# Side-chain replacements in a minibinder against a Cytophagales histidine kinase region

The target was a Cytophagales protein containing a signal transduction histidine kinase internal region, and the sequence used may represent a single domain.

Target sequence: MAISFAFIVGGVYEVIYYLKLYRLALTDAEDLKKAKMQTELDALRQQVNPHFLFNSLNSLTALIGEDPQKAETFSEELSSVYRYLLRCNDATLVPLSAELDFLNSYYHLLKTRHGDSLILTANILSNGEERQLPPLTLQLLIENAVKHNIILPEQPLNINLYLDESNWLVVSNNIQRKSTRVLSNGVGLSNILTKYRMLGQPAPIIEDDGREFRVTLPLV

Starting 68-residue minibinder: SRKERAERLLRRIVRLVVSEYEELVEERRRRRDDDDDDDDDEEYREYKEEFREELEEYLDEQIERIRR

Backbone model:
Amino acid sequence: MAISFAFIVGGVYEVIYYLKLYRLALTDAEDLKKAKMQTELDALRQQVNPHFLFNSLNSLTALIGEDPQKAETFSEELSSVYRYLLRCNDATLVPLSAELDFLNSYYHLLKTRHGDSLILTANILSNGEERQLPPLTLQLLIENAVKHNIILPEQPLNINLYLDESNWLVVSNNIQRKSTRVLSNGVGLSNILTKYRMLGQPAPIIEDDGREFRVTLPLV
Amino acid sequence: SRKERAERLLRRIVRLVVSEYEELVEERRRRRDDDDDDDDDEEYREYKEEFREELEEYLDEQIERIRR
Repeated sequence: MAISFAFIVGGVYEVIYYLKLYRLALTDAEDLKKAKMQTELDALRQQVNPHFLFNSLNSLTALIGEDPQKAETFSEELSSVYRYLLRCNDATLVPLSAELDFLNSYYHLLKTRHGDSLILTANILSNGEERQLPPLTLQLLIENAVKHNIILPEQPLNINLYLDESNWLVVSNNIQRKSTRVLSNGVGLSNILTKYRMLGQPAPIIEDDGREFRVTLPLV
Repeated sequence: SRKERAERLLRRIVRLVVSEYEELVEERRRRRDDDDDDDDDEEYREYKEEFREELEEYLDEQIERIRR
């Protein structure tokens, strides 16, 4: 009699205990799912490049007061840039021609801030334009060059794009080191290296001889 | 007027970026596992609204600068 009652009470206690464990496990799994979802959504937000957007809107606001026609042109270029940034997200590879067209629009936006102190020269023959590379690679290299170097009228930053003898894409700039280190410690270059590794392609070659910084990329 | 044209340009850019971002978020929602419950949809909607509100607030600040 007393033993049977103890089994019933013990059984109820075990059921309640395991229901509590089950609820905790469900809560933990849901918390993990939410954290993963937020991480993915934060990555999408960073694709928008909010700092570039805010800086560009500031530039547009200033241009409107100075030169409304230049403001119209700037707005059109900015729209072009954002359409490419946000629409190339799913592509693993894009034609070099698409990256060069994007880079032209992107360069014109940067010139609003830097004028003749930022010089971009592309010497690429038309037969190289159909070969491919990861999207936004050129933007990342140009941003890296601009972030790490002094850009002044008496010290212009020259960025050159060309194909080498092996038909690899070369992106180079003169070195004009800032006295203050940039917050980004080569994260962009690491992303490019990782993308090429995942593609099974030869690794990009990064060279710094104190006068020239050069990144040499295979085209696919 | 010039101020009205300025406001139109800023609004156009912000609306473009918001529209494209929201499309990206929606594409990611569709690609996830088909667990598809309303809680997941609510999270995606809240995240899109936060980004929209942030950009629209910044836009309002820029319009106020132009109007001065």

The site was largely helical, spanning target Lys33 to Asp90. Nonpolar target residues such as Leu41, Leu44, Leu53, Phe54, Leu57 and Leu78 were accompanied by charged ones, including Arg45, Glu72, Arg83 and Arg87. The binder engaged this surface with two helices and their connecting loop. All structures and outcomes described here were computed, and binding was never measured.

## 1. Leu9His and Ile13Gln

In the binder's first helix, Leu9 lay against target Ala71, Glu72 and Ser75, and Ile13 against target Leu57, Ser75, Leu78 and Ser79. Replacing both was predicted to diminish binding greatly, and the starting design remained the incumbent. The candidate could not be placed reliably on the target, perhaps because burying polar groups costs hydrogen bonds to water.

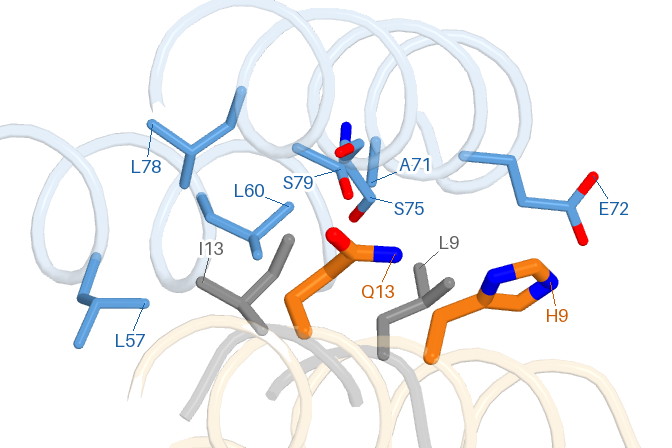
Leu9His and Ile13Gln near target Leu57, Ala71 and Leu78, with old side chains gray, new ones orange and target residues blue. Only one of the repeated predictions is pictured each time, with dashes for its possible hydrogen bonds; some don't hold up in repeat predictions, and the text doesn't count them.

## 2. Arg5Trp, Leu9Ile, Val25Arg and Gln62Met

Binder Arg5 formed a salt bridge with target Glu72, which Leu9 also touched. Val25 grazed target Leu41 and Leu44, while Gln62, in the second helix, hydrogen-bonded to target Asn58 and Thr61. Predicted binding was much weaker. No dependable arrangement emerged, so lost polar bonds and a charge beside leucines were only possible explanations.

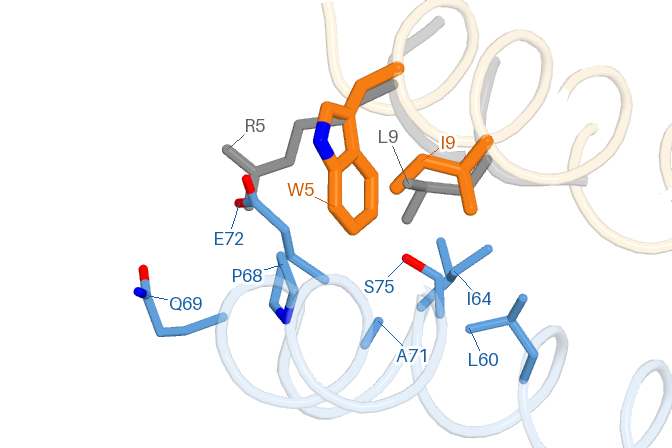
Arg5Trp and Leu9Ile beside target Ile64, Ala71, Glu72 and Ser75.

## 3. Glu27Arg and Tyr58His

Binder Glu27, in the first helix, sat near the similarly charged target Asp90. Tyr58, in the second, touched target Phe54 and Leu57 and hydrogen-bonded to Asn58 and the Phe54 backbone. Predicted binding was improved, and this candidate became the incumbent.

Arg27 formed a salt bridge with target Asp90 and a hydrogen bond to the Leu86 backbone, while His58 retained the packing. Turning repulsion into attraction plausibly helped, although neither replacement was tested alone.

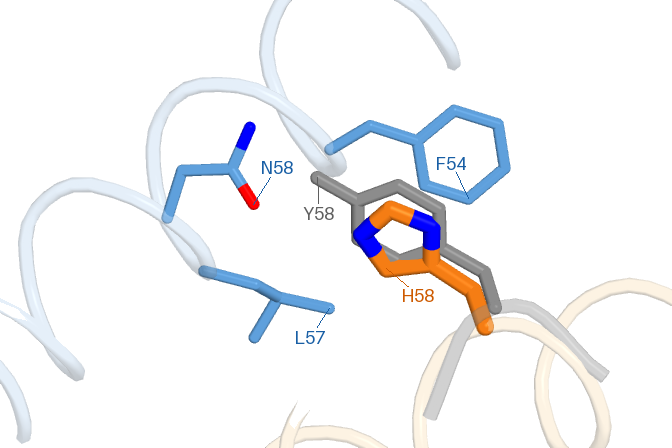
Tyr58His with target Phe54, Leu57 and Asn58.

## 4. Ala6Leu, Leu16Arg, Glu43Ser and Gln62Asn

Binder Ala6 touched target Ile64, Leu16 met target Ser79 and Arg83, Glu43 met target Met37, and Gln62 bonded to target Asn58 and Thr61. The combination was expected to reduce affinity sharply. Leu6 and Ser43 kept the same partners, but Arg16 brought positive charge beside target Arg83, and the shorter Asn62 lost target Asn58 while gaining Leu57. Repulsion and the missing bond may both have contributed.

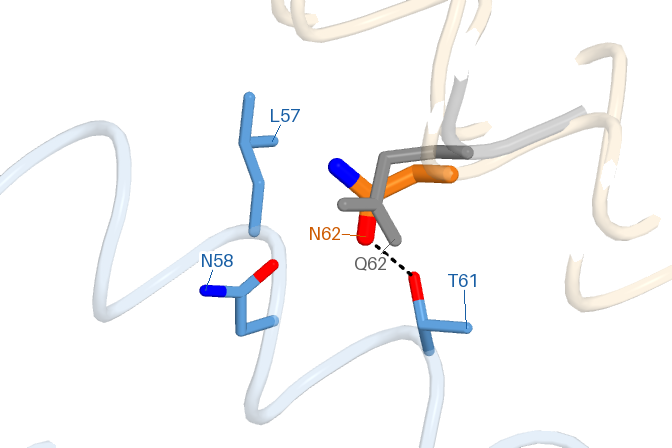
Gln62Asn with target Leu57, Asn58 and Thr61.

## 5. Arg8Leu and Leu24Phe

In the first helix, binder Arg8 paired with target Glu72 and Leu24 touched target Leu44. Predicted binding was essentially unchanged, so the incumbent stayed. Leu8 had no persistent partner, whereas Phe24 reached target Leu44, Gln47, Leu86 and Asn89. The broader packing may have offset the lost salt bridge, or neither mattered much.

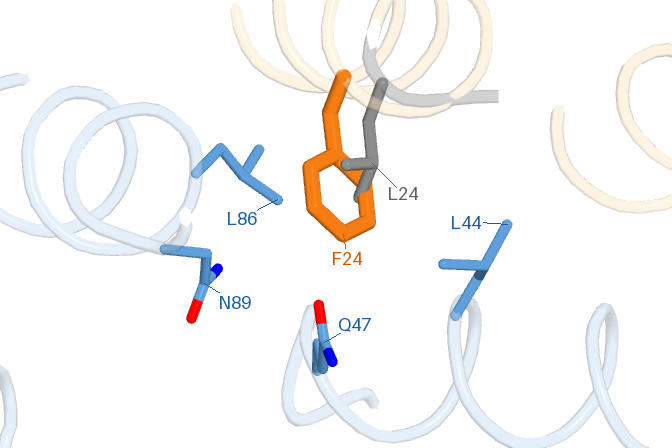
Leu24Phe among target Leu44, Gln47, Leu86 and Asn89.

## 6. Leu10Ala and Glu20Asp

Binder Leu10 rested on target Leu57 and Leu60. Further along the first helix, Glu20 touched target Leu86 and formed a salt bridge with Arg87. Shortening both was predicted to be very harmful. Ala10 scarcely reached target Leu60, and Asp20 kept target Leu86 but lost the salt bridge, suggesting that reach mattered at one or both positions.

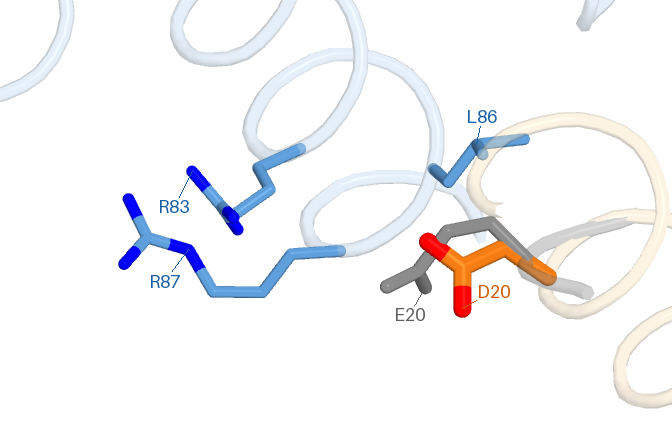
Glu20Asp near target Arg83, Leu86 and Arg87.

## 7. Tyr47Val and Glu54Val

In the second helix, binder Tyr47 touched target Leu41 and Arg45 and hydrogen-bonded to Asp42 and the nearby backbone. Glu54 paired with target Arg45 and touched target Phe54. The two valines were predicted to boost binding and were carried forward.

Val47 kept contact with target Leu41, and Val54 with target Phe54, while binder Tyr21 gained a hydrogen bond to the backbone of target Leu44. The lost polar bonds were apparently dispensable, and a smaller residue 47 may have let the helices settle differently.

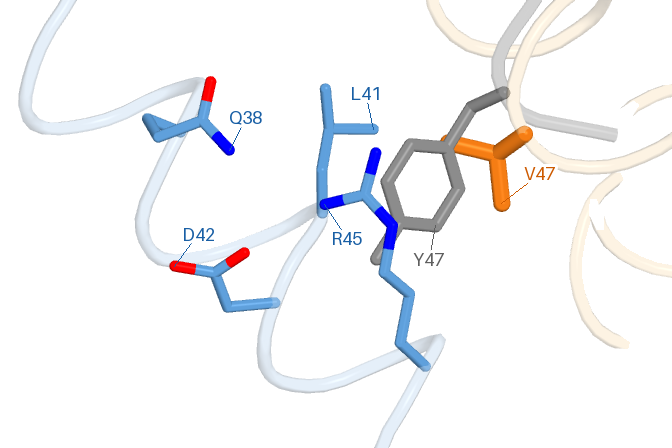
Tyr47Val beside target Leu41, Asp42 and Arg45.

## 8. Ile13Leu and Val54Glu

Binder Ile13 now contacted target Leu78 and Ser79, and Val54 lay on target Phe54. The pair was predicted to be harmless but offered no gain and was not kept. Leu13 added target Leu57, and the restored Glu54 touched target Phe54 without recovering its salt bridge. Position 54 therefore appeared tolerant.

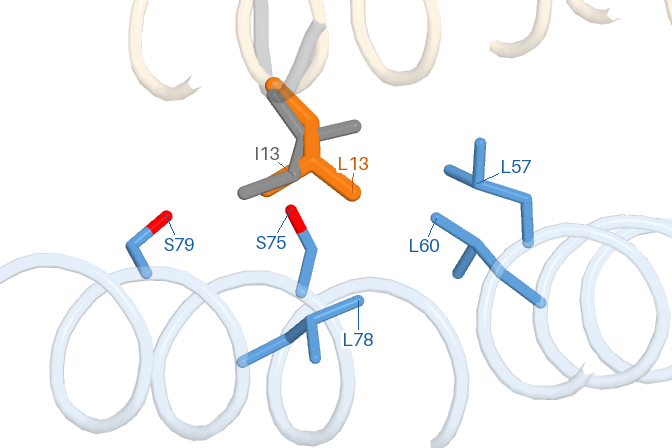
Ile13Leu with target Leu57, Leu78 and Ser79.

## 9. Ile13Leu and Arg32Phe

Binder Ile13, against target Leu78 and Ser79, was replaced again, together with loop residue Arg32, the salt-bridge partner of target Glu40. Predicted binding stayed about level, leaving the incumbent in place. Leu13 again reached target Leu57, and Phe32 lay along target Lys36 and Glu40. Either aliphatic isomer seemed to suit position 13, and packing may have compensated for the loop's lost ion pair.

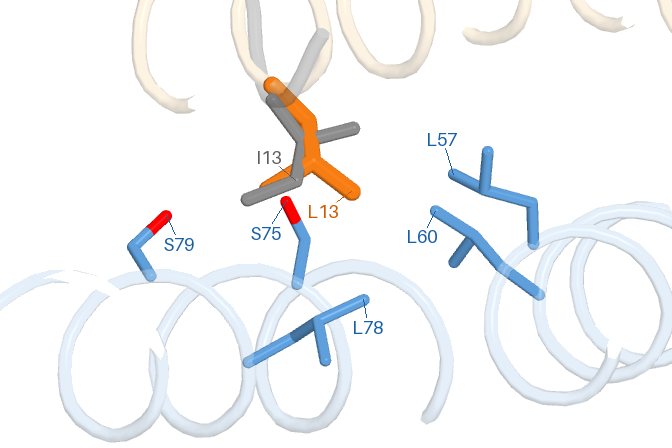
Ile13Leu amid target Leu57, Leu60, Ser75, Leu78 and Ser79.

## 10. Glu20Arg and Leu24Lys

Binder Glu20 touched target Leu86 and paired with Arg87, while Leu24 met target Leu44 and Gln47. With both made basic, predicted binding was greatly reduced. Lys24 gained polar bonds to target Gln47, Asp90 and the Leu86 backbone, but Arg20 lost the salt bridge and binder Tyr21 lost its backbone hydrogen bond. Reversing a charge near the target's arginines probably outweighed the new bonds, though lysine could also have been costly.

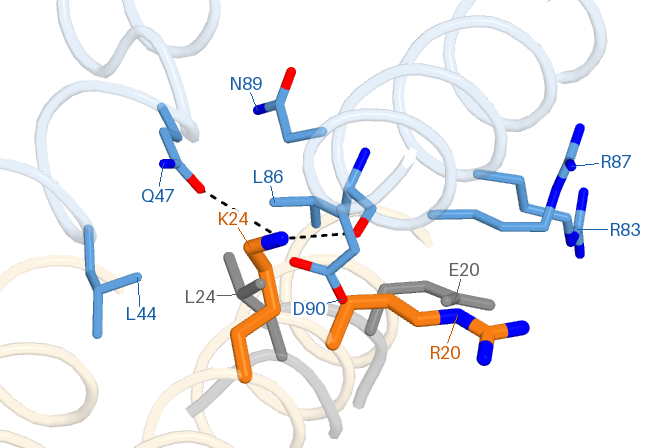
Glu20Arg and Leu24Lys near target Gln47, Leu86, Arg87 and Asp90.

## 11. Leu9Met, Val17Ile, Asp40Val and Tyr44Phe

Binder Leu9 touched target Ile64, Ala71, Glu72 and Ser75, and Val17 met target Leu53 and Tyr82. In the second helix, Asp40 and Tyr44 touched target Met37, with Tyr44 also contacting target Leu41 and Leu44 and hydrogen-bonding to Glu40. This set was expected to enhance affinity and gave the new incumbent.

Met9, Ile17 and Val40 kept their predecessors' partners, while Phe44 retained only the two leucines. Better nonpolar fit or cheaper burial was plausible, but the contacts singled out no replacement.

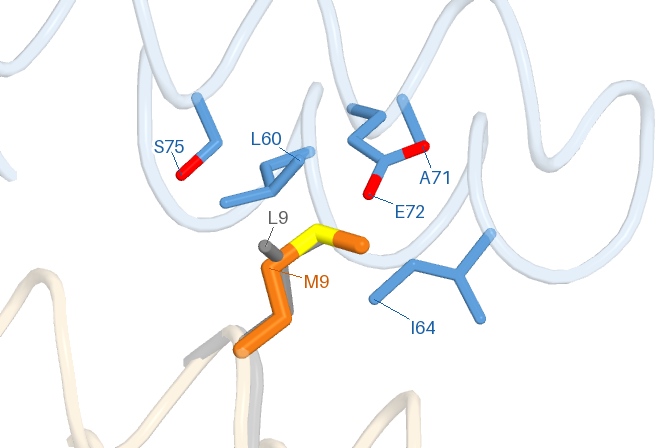
Leu9Met among target Ile64, Ala71, Glu72 and Ser75.

## 12. Phe44Leu and Ile66Glu

Binder Phe44 covered target Leu41 and Leu44, and Ile66, near the binder's C-terminus, touched target Ile64. Predicted binding was far weaker after the exchange. The new leucine only brushed the target's pair, and Glu66 met target Thr61 instead of Ile64. Lost hydrophobic packing at either end of the second helix was the likely cause.

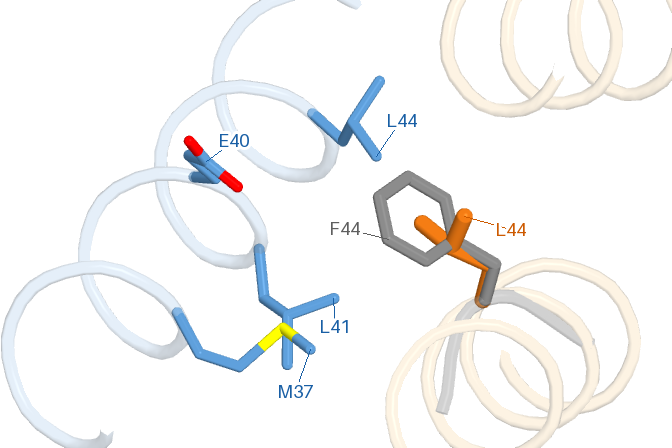
Phe44Leu near target Met37, Glu40, Leu41 and Leu44.

## 13. Leu10Phe and Val54Met

Binder Leu10 contacted target Leu60 and Ile64, and Val54 contacted target Phe54. Enlarging both left predicted binding about the same, and neither was adopted. Phe10 added target Leu57 and Thr61, and Met54 stayed on target Phe54. Binder Val14, however, lost target Leu57, so packing may simply have been redistributed.

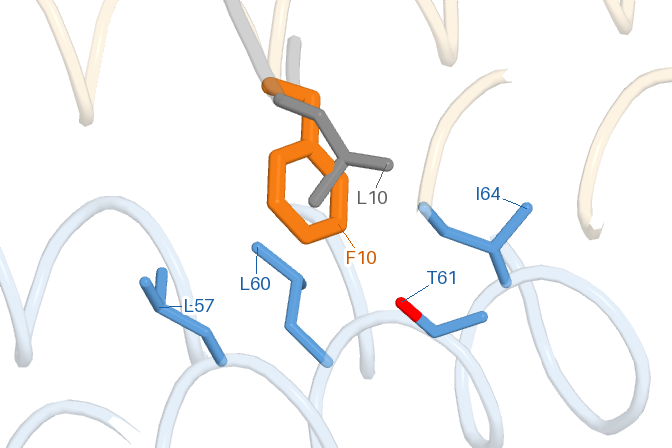
Leu10Phe with target Leu57, Leu60, Thr61 and Ile64.

## 14. Glu20Arg, Glu50Ser, Gln62Ala and Ile66Met

Binder Glu20 and Glu50 formed salt bridges with target Arg87 and Arg45, respectively. Gln62 bonded to target Asn58 and Thr61, and Ile66 touched target Ile64. Together the replacements were predicted to diminish binding severely. Met66 preserved the packing, but those salt bridges and hydrogen bonds disappeared, and Arg20 sat near target Arg83. Poorer polar complementarity probably explained the decline.

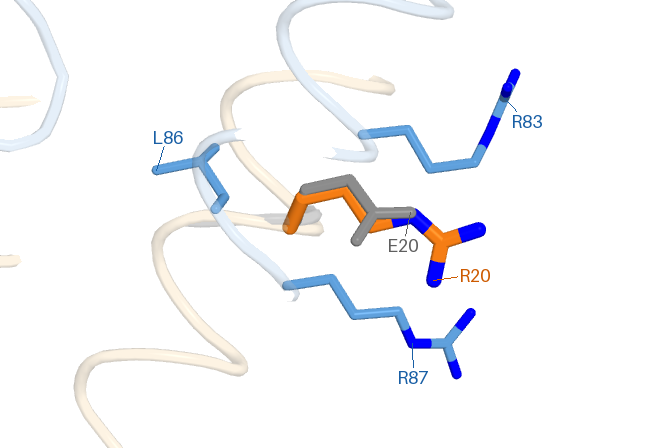
Glu20Arg beside target Arg83, Leu86 and Arg87.

## 15. Arg32Glu and Val47Ala

Binder Arg32 touched target Met37 and paired with Glu40, while Val47 met target Leu41 and Arg45. Predicted binding was reduced. Glu32 found a salt bridge with target Lys36 but lay near the acidic Glu40, and Ala47 kept only target Leu41. Repulsion, thinner packing or both may have been responsible.

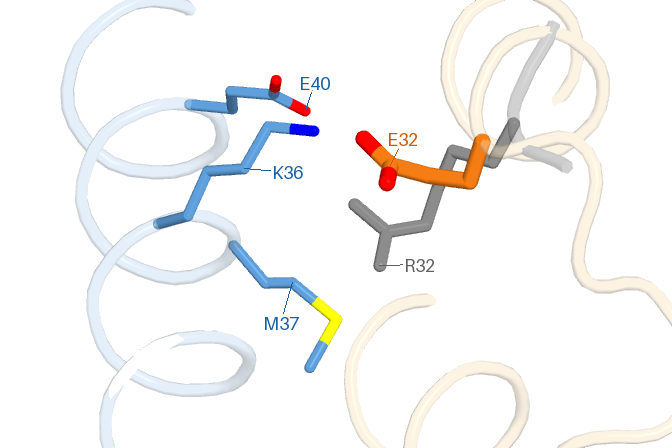
Arg32Glu near target Lys36, Met37 and Glu40.

## The final design and the target's preferences

Candidate 11 was the best design, with much stronger predicted binding than the start. It combined Glu27Arg and Tyr58His, then Tyr47Val and Glu54Val, with its own Leu9Met, Val17Ile, Asp40Val and Tyr44Phe.

Final sequence: SRKERAERMLRRIVRLIVSEYEELVERRRRRRDDDDDDDVDEEFREVKEEFREVLEEHLDEQIERIRR

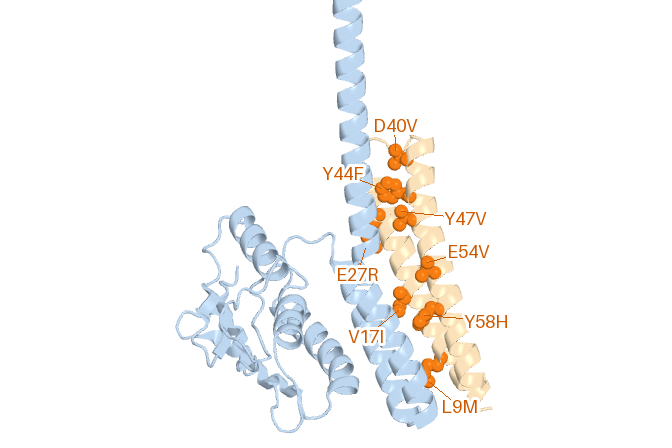
The final complex, with the target pale blue, the binder pale orange and side chains that differ from the start as orange spheres.

Because replacements always came in groups, preferences at single positions remained inferences. In the binder's first helix, the predictions favored a nonpolar face: methionine or leucine at 9, leucine or phenylalanine at 10 and 24, isoleucine or leucine at 13, and Leu16, Ile17 and Tyr21. In the second, they favored an aromatic ring at 44, valine at 47 and a hydrophobic residue at 66, with Phe51, Leu55 and His58 covering the target patch around Leu53 and Phe54. Position 54 accepted several side chains.

Around this core, the predictions favored matched polar partners: binder Glu20 for target Arg87, Arg27 for target Asp90, and Gln62 for target Asn58 and Thr61. They disfavored candidates that made binder positions 9 and 13 polar, shortened Leu10, Glu20, Phe44, Val47 or Gln62, or placed like charges beside target Glu40, Arg83 or Asp90.